# Antibody variants against a hemerythrin-like domain-containing protein

Target sequence: MSTIVDFLGADHRACDDLFASAEAAAAQKNWDSARTLFTRFHEAMEHHLTMEEEVLFPAFEKRPGMAAGPTQVMRSEHVQMRGLMDDMANAVAASNRDGYLGLSETLNMLMQQHNLKEENMLYPMSDQVLNSERDGLIRTMEGMAR

Starting antibody Fv, numbered sequentially along each chain: VH: QVQLQESGPGLVKPSETLSLTCTVSGFSLSGIQLHWVRQAPGKGLEWLGVIFSIGYTLYNTPFTSRLTISVDTSKNQFSLKLSSVTAADTAVYYCARDEDLLIAHWGQGTLVTVSS VL: EIVLTQSPDFQSVTPKEKVTITCRASQSVYMMLHWYQQKPDQSPKLLIKHASELLSGIPSRFSGSGSGTDFTLTINSLEAEDAATYYCQQDFYTEKTFGQGTKLEIK

Co-folded model of the target and the binder:
């Protein structure tokens, strides 16, 4: 049986691998590869954020006595990350190496802080407070269309 | 060695724009976050905002209408502009860079007095 | 806005004593709470990150504890050089906030 920490943490690692691959391709000016890898990263990340926003966060927010503060912060950071990914899509389409790499470094810093909060606080808390719903939530997220 | 140096006028008249620069040496601007923090005389620290080397900014909400933080990578400089200042904006202004996503390396600060 | 309230505002202390400073957050900041020291006429210096992790070069007499809304900075055997103002700071939320500060002076 998977936990929310394990399931979504593994998805973070999968997104990180695509992110690093796209960055390496852009750094080497391998633009066909960079566009392909960035598109895969962008789709994987959007899917990750959507699983959280449509399934995990609503379940967390419905718990009596839980402040909405942690998931509000995560939702706000998702908006910031999407904005950066949109800018990165434009940079990779334009073969703009310095623009892409600068945006990539910025997104990496935001992702590191965001993932720290999720993996060390929100996901473990969700496993505890949503324990009886956990398997159903994970199955729902696994079944979501990309 | 990481070096941050704030500079600007020491005195600004009310209703005018306060302008400061933070000159950076000893590290690449690539991938850094540069924060501006101020401290009114005898008071605590107040975070104003952050800029990334690519120009992306996040501002403390009370300042969103008056504050502009910018970067000039050709000069290794970050800038702060605060419009429509009042005596309440009198403070020591610090620039500080991140380390491991934390506000860690601070300049020495520069005092700005808003006085008619 | 997340308000950080420190206690006490001011404390006159004797060398070698144990000193405790508290920081209470208006909402949980989980472990995203950091402590700074600011000596007179100097810039702030980061002492402790993530509630309890001492930065390199900081003396072991400093320690931090807590999570959620209640945090403590402890100086186990105060030295004269520790006379300073101490600030807690949170970065769980996008808008970073500092506590109002706790000033320690030597008797």
């Amino acid at each position: 049986m998977s936990t929310i920490v394990d399931f979504l943490g593994a998805d973070h690692r999968a997104c990180d691998d695509l992110f690093a691959s796209a960055e390496a391709a852009a750094a080497q000016k391998n633009w066909d590869s960079a566009r392909t890898l960035f598109t895969r990263f962008h789709e994987a990340m959007e899917h990750h954020l959507t699983m959280e926003e449509e399934v995990l966060f609503p379940a967390f927010e419905k718990r009596p006595g839980m402040a909405a503060g942690p998931t509000q912060v995560m939702r706000s950071e998702h908006v910031q990350m999407r904005g950066l990914m949109d800018d990165m899509a434009n940079a990779v389409a334009a073969s703009n190496r310095d623009g892409y790499l600068g945006l990539s470094e910025t997104l990496n810093m935001l992702m590191q802080q965001h993932n720290l909060k999720e993996e060390n606080m929100l996901y473990p808390m969700s496993d505890q407070v949503l324990n009886s719903e956990r398997d159903g939530l994970i199955r729902t997220m696994e079944g979501m269309a990309r | 060695q990481v070096q941050l140096q704030e500079s600007g006028p020491g005195l600004v008249k009310p209703s005018e724009t306060l302008s400061l620069t933070c000159t950076v040496s000893g590290f690449s601007l690539s991938g850094i976050q540069l924060h501006w923090v101020r401290q009114a005389p005898g008071k605590g620290l107040e975070w104003l905002g952050v800029i990334f080397s690519i120009g992306y900014t996040l501002y403390n909400t009370p300042f969103t209408s008056r504050l502009t933080i910018s970067v000039d990578t050709s000069k290794n400089q970050f800038s702060l502009k605060l419009s429509s200042v009042t005596a309440a904006d009198t403070a020591v202004y610090y620039c500080a860079r991140d380390e491991d996503l934390l506000i860690a390396h601070w300049g020495q600060g520069t005092l700005v007095t808003v006085s008619s | 806005e997340i308000v950080l309230t420190q206690s006490p505002d001011f404390q006159s202390v004797t060398p070698k004593e144990k000193v405790t400073i508290t920081c209470r957050a208006s909402q949980s900041v989980y472990m995203m709470l950091h402590w700074y020291q600011q000596k007179p006429d100097q810039s702030p210096k980061l002492l402790i990150k993530h509630a309890s992790e001492l930065l390199s070069g900081i003396p072991s007499r400093f320690s931090g504890s807590g999570s959620g809304t209640d945090f403590t900075l402890t100086i186990n055997s105060l030295e004269a050089e520790d006379a300073a103002t101490y600030y807690c700071q949170q970065d769980f939320y996008t808008e970073k906030t500092f506590g109002q500060g706790t000033k320690l002076e030597i008797k």

All structures and binding effects described here are computed, not measured.

## The light-chain loops

The first mutant has aspartate in place of light-chain Phe92, in CDR-L3, and is predicted to bind far less tightly than the starting design. Phe92 rests against target Pro70, Val73 and Lys117, with a backbone hydrogen bond to Lys117. The mutant cannot be placed reliably on the target, probably because a small, charged group cannot replace the ring's packing. The starting design remains the current lead.

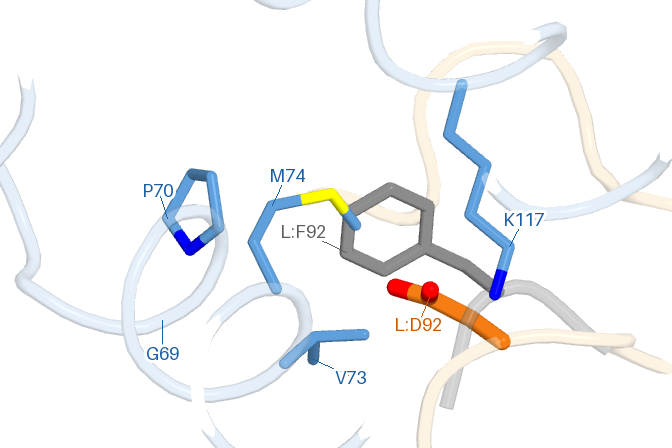
Aspartate (orange) in place of light-chain Phe92 (gray), overlaid on the earlier pose near target Pro70, Val73 and Lys117 (blue). These views use one predicted model apiece and draw its polar contacts as dashes; the description keeps to bonds found in a majority of the models.

Tryptophan in place of light-chain Met32, in CDR-L1, greatly strengthens predicted binding. It keeps methionine's contacts with target Leu116 and Lys117 and adds target Met121, which also gains light-chain Phe92 as a partner and loses light-chain Met31. The broad indole seems to cover this patch more fully. This mutant becomes the current lead.

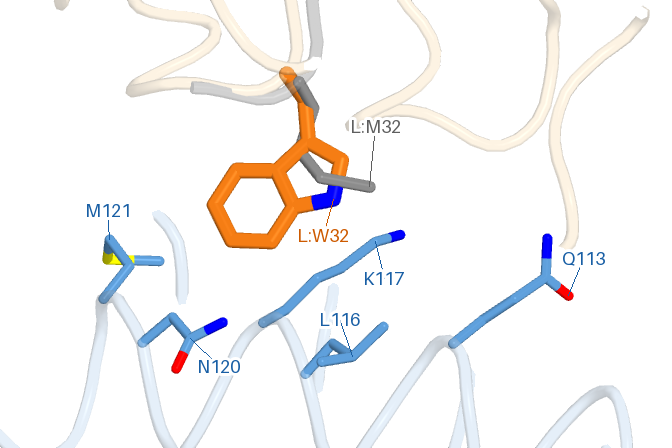
Tryptophan in place of light-chain Met32, with target Leu116, Lys117 and Met121.

With serine in place of light-chain Tyr30 (CDR-L1) and leucine in place of light-chain Phe92, modelled binding is severely impaired. Both original rings touch target Pro70 and Met121, and Tyr30 also reaches target Met125. No dependable pose emerges without them, and neither change can be blamed alone. Both are dropped.

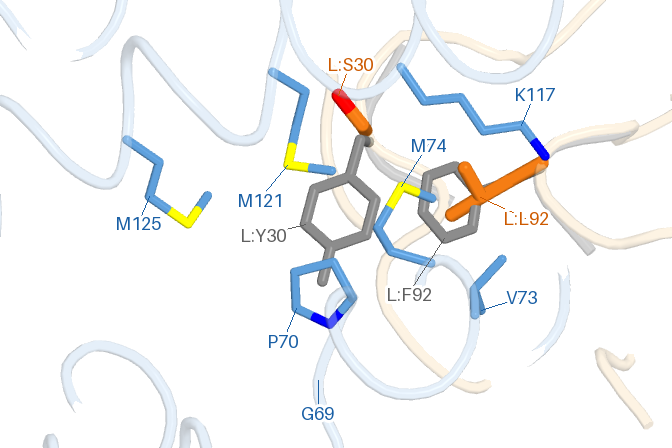
Light-chain Ser30 and Leu92, overlaid on the earlier pose near target Pro70, Met121 and Met125.

## The heavy-chain loops

Computationally, the binder with asparagine in place of heavy-chain Gly31, in CDR-H1, binds comparably to the current lead. The backbone hydrogen bond to target Glu105 persists. Heavy-chain Gln33 gains a hydrogen bond to target Gln113 while heavy-chain Ser30 loses its bond to Glu105, perhaps an even trade. Glycine stays.

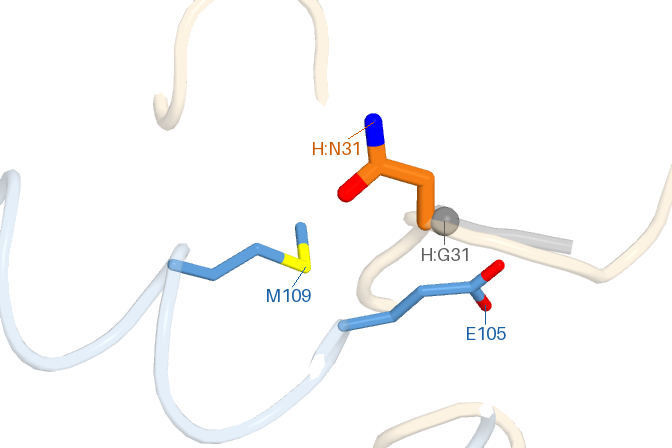
Asparagine in place of heavy-chain Gly31, with target Glu105 and Met109.

Predicted affinity declines steeply with leucine in place of heavy-chain Phe52, in CDR-H2. The ring spans target Thr106, Met109 and Leu110, whereas leucine reaches only Met109, a contact that heavy-chain Leu101 now loses. A new hydrogen bond from heavy-chain Tyr56 to target Gln80 does not compensate. Hydrophobicity alone seems insufficient, and phenylalanine is kept.

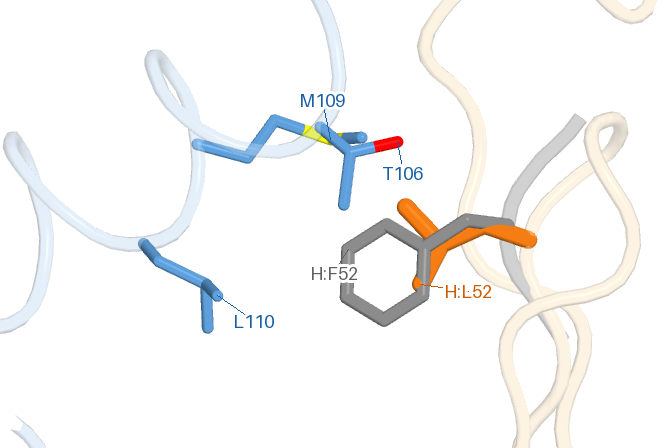
Leucine in place of heavy-chain Phe52, with target Thr106, Met109 and Leu110.

The complex with serine in place of heavy-chain Ile54, also in CDR-H2, is predicted to be tighter than the current lead's. Isoleucine lies against target Gly102, Leu103 and Thr106; serine instead hydrogen-bonds to Thr106. Heavy-chain Tyr56 now settles onto target Thr106 and Leu110, possibly because its smaller neighbour leaves room. Serine is carried forward.

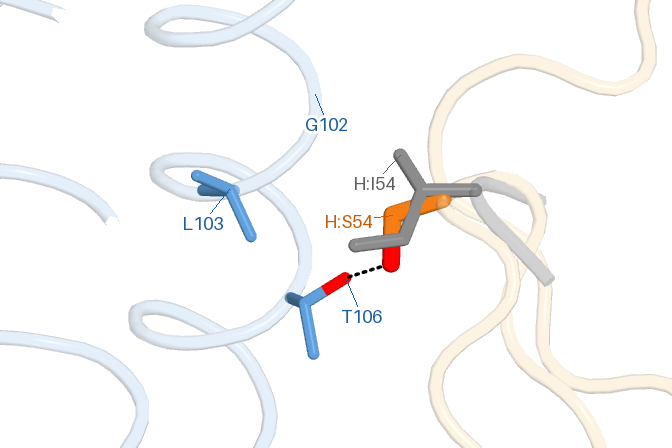
Serine in place of heavy-chain Ile54, with target Gly102, Leu103 and Thr106.

Aspartate in place of the new heavy-chain Ser54 weakens computed binding. It retains the hydrogen bond to target Thr106 and adds contact with target Gly102, so the contacts do not explain the loss. Stripping water from a carboxylate held so near the backbone may be costly. Serine remains.

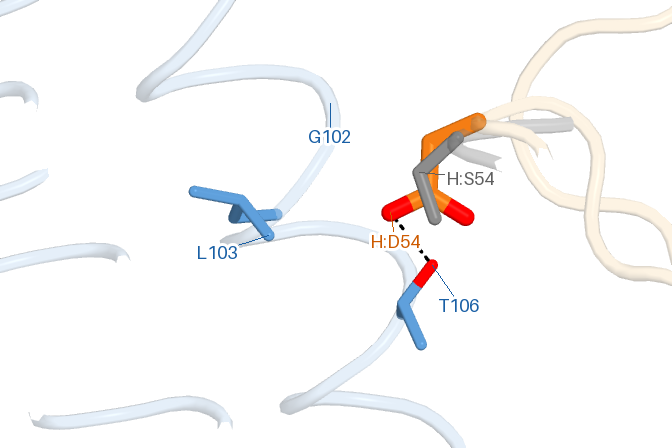
Aspartate in place of heavy-chain Ser54, with target Gly102 and Thr106.

With asparagine in place of heavy-chain Asp98 and phenylalanine in place of heavy-chain Leu101, both in CDR-H3, predicted binding improves. Neither residue at position 98 makes lasting contact with the target. Phe101 keeps leucine's contacts with target Met109, Gln112 and Gln113 and extends to Leu116, while heavy-chain Ser53 gains a hydrogen bond to target Glu105. The larger ring, the removed charge or both may help. The pair joins the current lead.

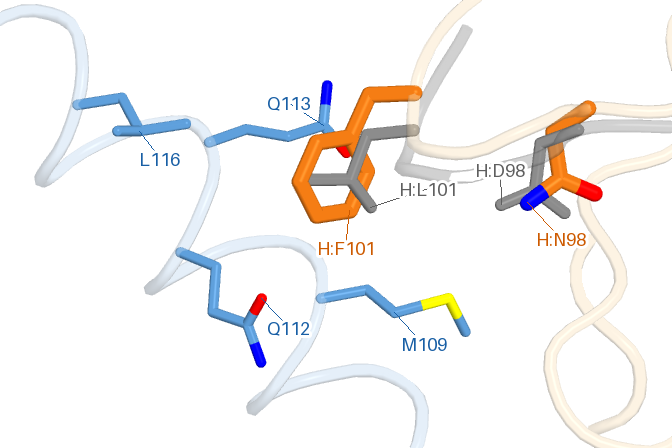
Heavy-chain Asn98 and Phe101, with target Met109, Gln112, Gln113 and Leu116.

In the model, the binder with lysine in place of heavy-chain Ser30, in CDR-H1, binds about as well as the current lead. Serine hydrogen-bonds to target Glu105, while lysine only grazes it despite their opposite charges. That bond appears dispensable, but the change is not adopted.

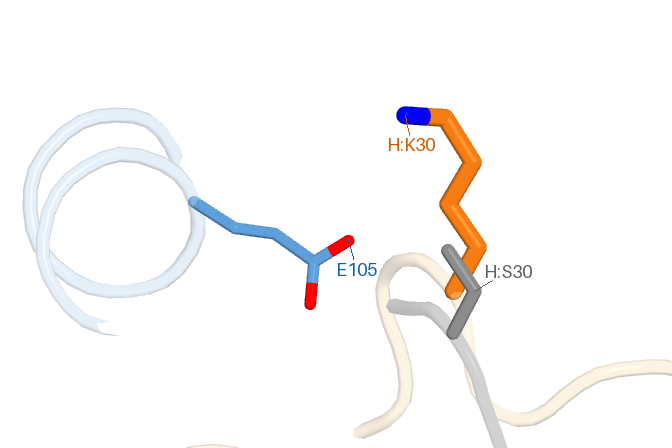
Lysine in place of heavy-chain Ser30, with target Glu105.

## Both chains along the target helices

Expected affinity falls with phenylalanine in place of light-chain Trp32. In the current lead, tryptophan contacts target Lys117 and Met121; the smaller ring holds only Lys117. Light-chain Phe92 picks up target Met74, but heavy-chain Gln33 loses a hydrogen bond to target Gln113. Methionine also missed Met121, suggesting that the indole's reach matters. Tryptophan stays.

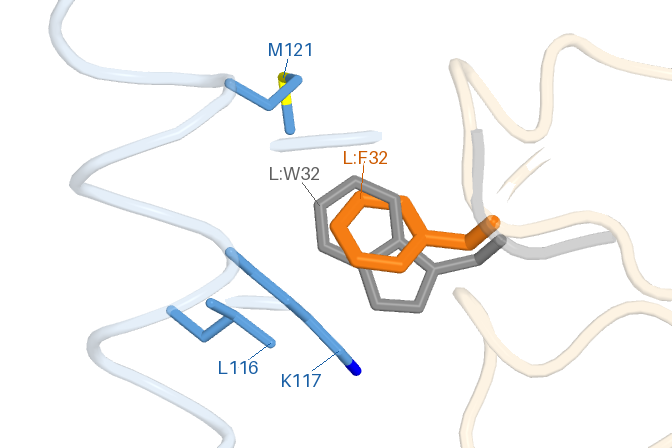
Phenylalanine in place of light-chain Trp32, with target Lys117 and Met121.

The complex with glutamate in place of heavy-chain Ser54 is predicted to be about as tight as the current lead's. Serine by now touches target Gly102 as well as hydrogen-bonding to Thr106; glutamate does both and adds target Leu103. Negative charge is thus tolerated, perhaps because a longer side chain than aspartate's keeps it better solvated. Serine is retained.

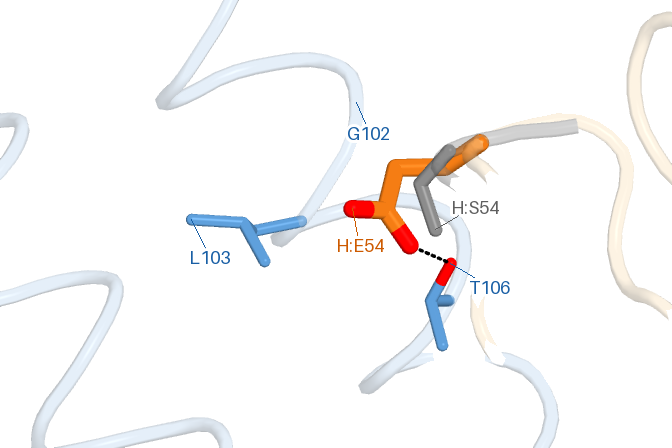
Glutamate in place of heavy-chain Ser54, with target Gly102, Leu103 and Thr106.

Arginine in place of heavy-chain Gly31 leaves modelled binding essentially as it is. It preserves the backbone hydrogen bond to target Glu105, lies along target Glu105 and Met109, and hydrogen-bonds to target Asn108. The cost of ordering a flexible side chain may cancel these gains. The current lead stands.

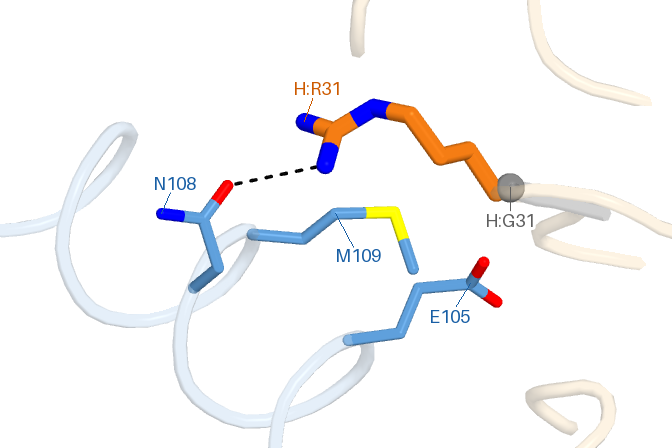
Arginine in place of heavy-chain Gly31, with target Glu105, Asn108 and Met109.

With glutamine in place of light-chain Tyr30 and glutamate in place of light-chain Asp91 (CDR-L3), predicted binding is greatly impaired. Of tyrosine's target partners, Pro70, Met121 and Met125, glutamine keeps only Met121. Glu91 hydrogen-bonds to target Gln113, where aspartate merely brushed target Lys117. Elsewhere, heavy-chain Gln33 loses its bond to Gln113, heavy-chain Phe101 leaves target Leu116, and light-chain Trp32 leaves target Met121. The two changes' effects cannot be separated, and neither is kept.

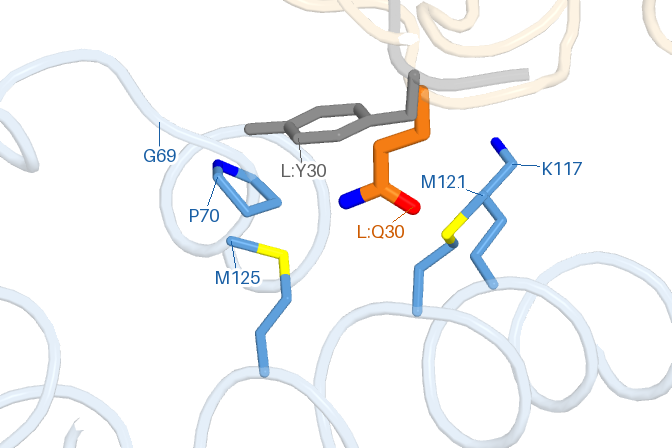
Glutamine in place of light-chain Tyr30, with target Pro70, Met121 and Met125.

Computationally, the binder with tryptophan in place of heavy-chain Ser30 and aspartate in place of light-chain Tyr30 binds far less favorably than the current lead. Tryptophan leans on target Glu105 instead of hydrogen-bonding to it, and aspartate retains only target Met121. Heavy-chain Gln33 and Phe101 and light-chain Trp32 suffer the same losses as in the previous mutant. This repetition points to the missing tyrosine, although no mutant isolates it. Both changes are discarded.

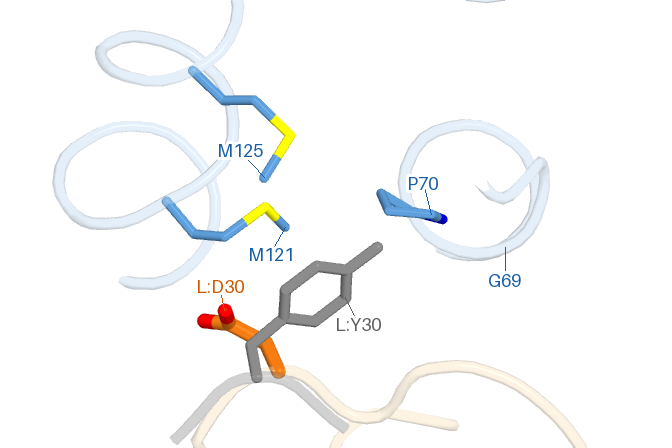
Aspartate in place of light-chain Tyr30, with target Pro70, Met121 and Met125.

## Around CDR-H2

Predicted affinity holds roughly level with threonine in place of heavy-chain Leu58. Either side chain only skims target Gln80, suggesting a peripheral position. Heavy-chain Tyr56 gains a hydrogen bond to that glutamine without evident benefit, and leucine stays.

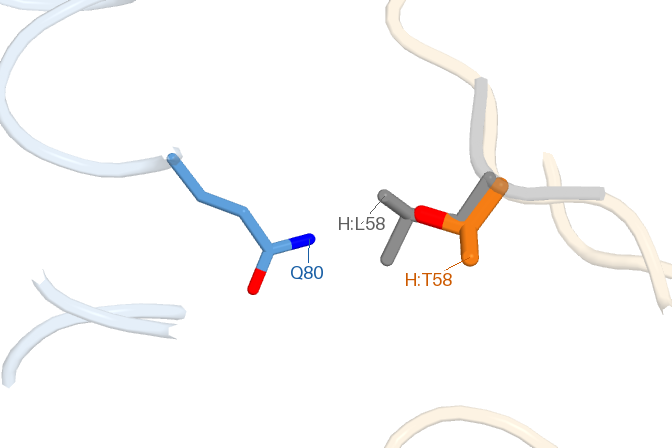
Threonine in place of heavy-chain Leu58, with target Gln80.

The complex with lysine in place of heavy-chain Phe52 and serine in place of light-chain Asp91 is predicted to be far weaker than the current lead's. Phe52 covers target Thr106, Met109 and Leu110, whereas Asp91 scarcely meets target Lys117. Placing a charge on Phe52's largely nonpolar patch is a plausible cause, but the mutant has no trustworthy pose and serine may contribute. Neither change is adopted.

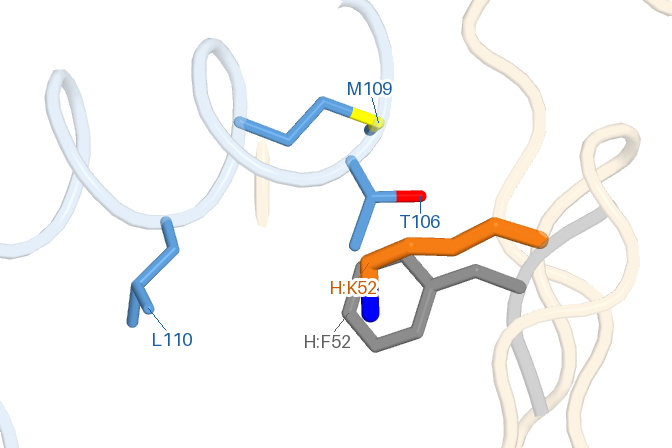
Lysine in place of heavy-chain Phe52, overlaid on the earlier pose near target Thr106, Met109 and Leu110.

Threonine in place of heavy-chain Tyr56 weakens predicted binding. Tyrosine stretches across target Leu84, Thr106 and Leu110, while threonine keeps only Thr106, apparently too short to reach the leucines. Tyrosine remains.

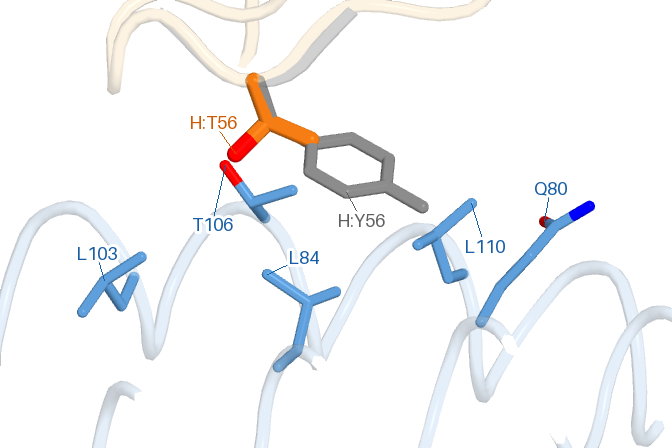
Threonine in place of heavy-chain Tyr56, with target Leu84, Thr106 and Leu110.

## The interface as a whole

The best design carries light-chain Trp32 and heavy-chain Ser54, Asn98 and Phe101, and is predicted to bind far more tightly than the start, with a confidently modelled interface.

Final sequence: VH: QVQLQESGPGLVKPSETLSLTCTVSGFSLSGIQLHWVRQAPGKGLEWLGVIFSSGYTLYNTPFTSRLTISVDTSKNQFSLKLSSVTAADTAVYYCARNEDFLIAHWGQGTLVTVSS VL: EIVLTQSPDFQSVTPKEKVTITCRASQSVYMWLHWYQQKPDQSPKLLIKHASELLSGIPSRFSGSGSGTDFTLTINSLEAEDAATYYCQQDFYTEKTFGQGTKLEIK

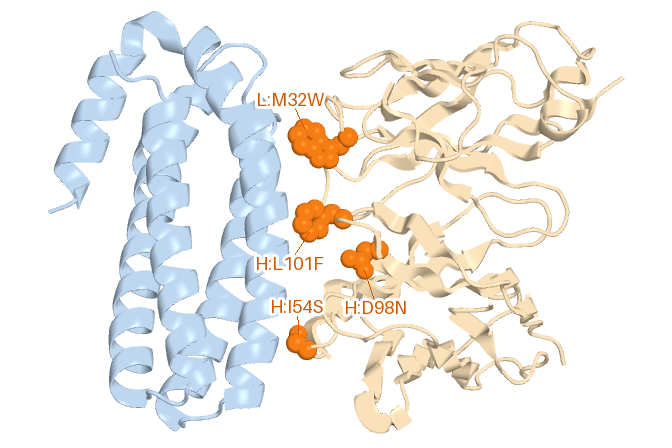
The final complex, with the target pale blue, the binder pale orange and the changed side chains as orange spheres.

The predictions favor broad aromatic side chains against this target's helices. Light-chain Tyr30, Trp32 and Phe92 together cover target Pro70, Val73, Lys117, Met121 and Met125. Heavy-chain Phe52 and Tyr56 cover target Leu84, Thr106, Met109 and Leu110. Between these patches, heavy-chain Phe101 reaches target Leu116, though its benefit is seen only together with heavy-chain Asn98.

At heavy-chain position 54, the models prefer serine or glutamate hydrogen-bonded to target Thr106, and disfavor isoleucine and aspartate. Heavy-chain positions 30, 31 and 58 tolerate the single changes tried, but extra contacts there bring no predicted gain. Above all, the predictions argue against exchanging the interface's aromatic rings for smaller or charged side chains.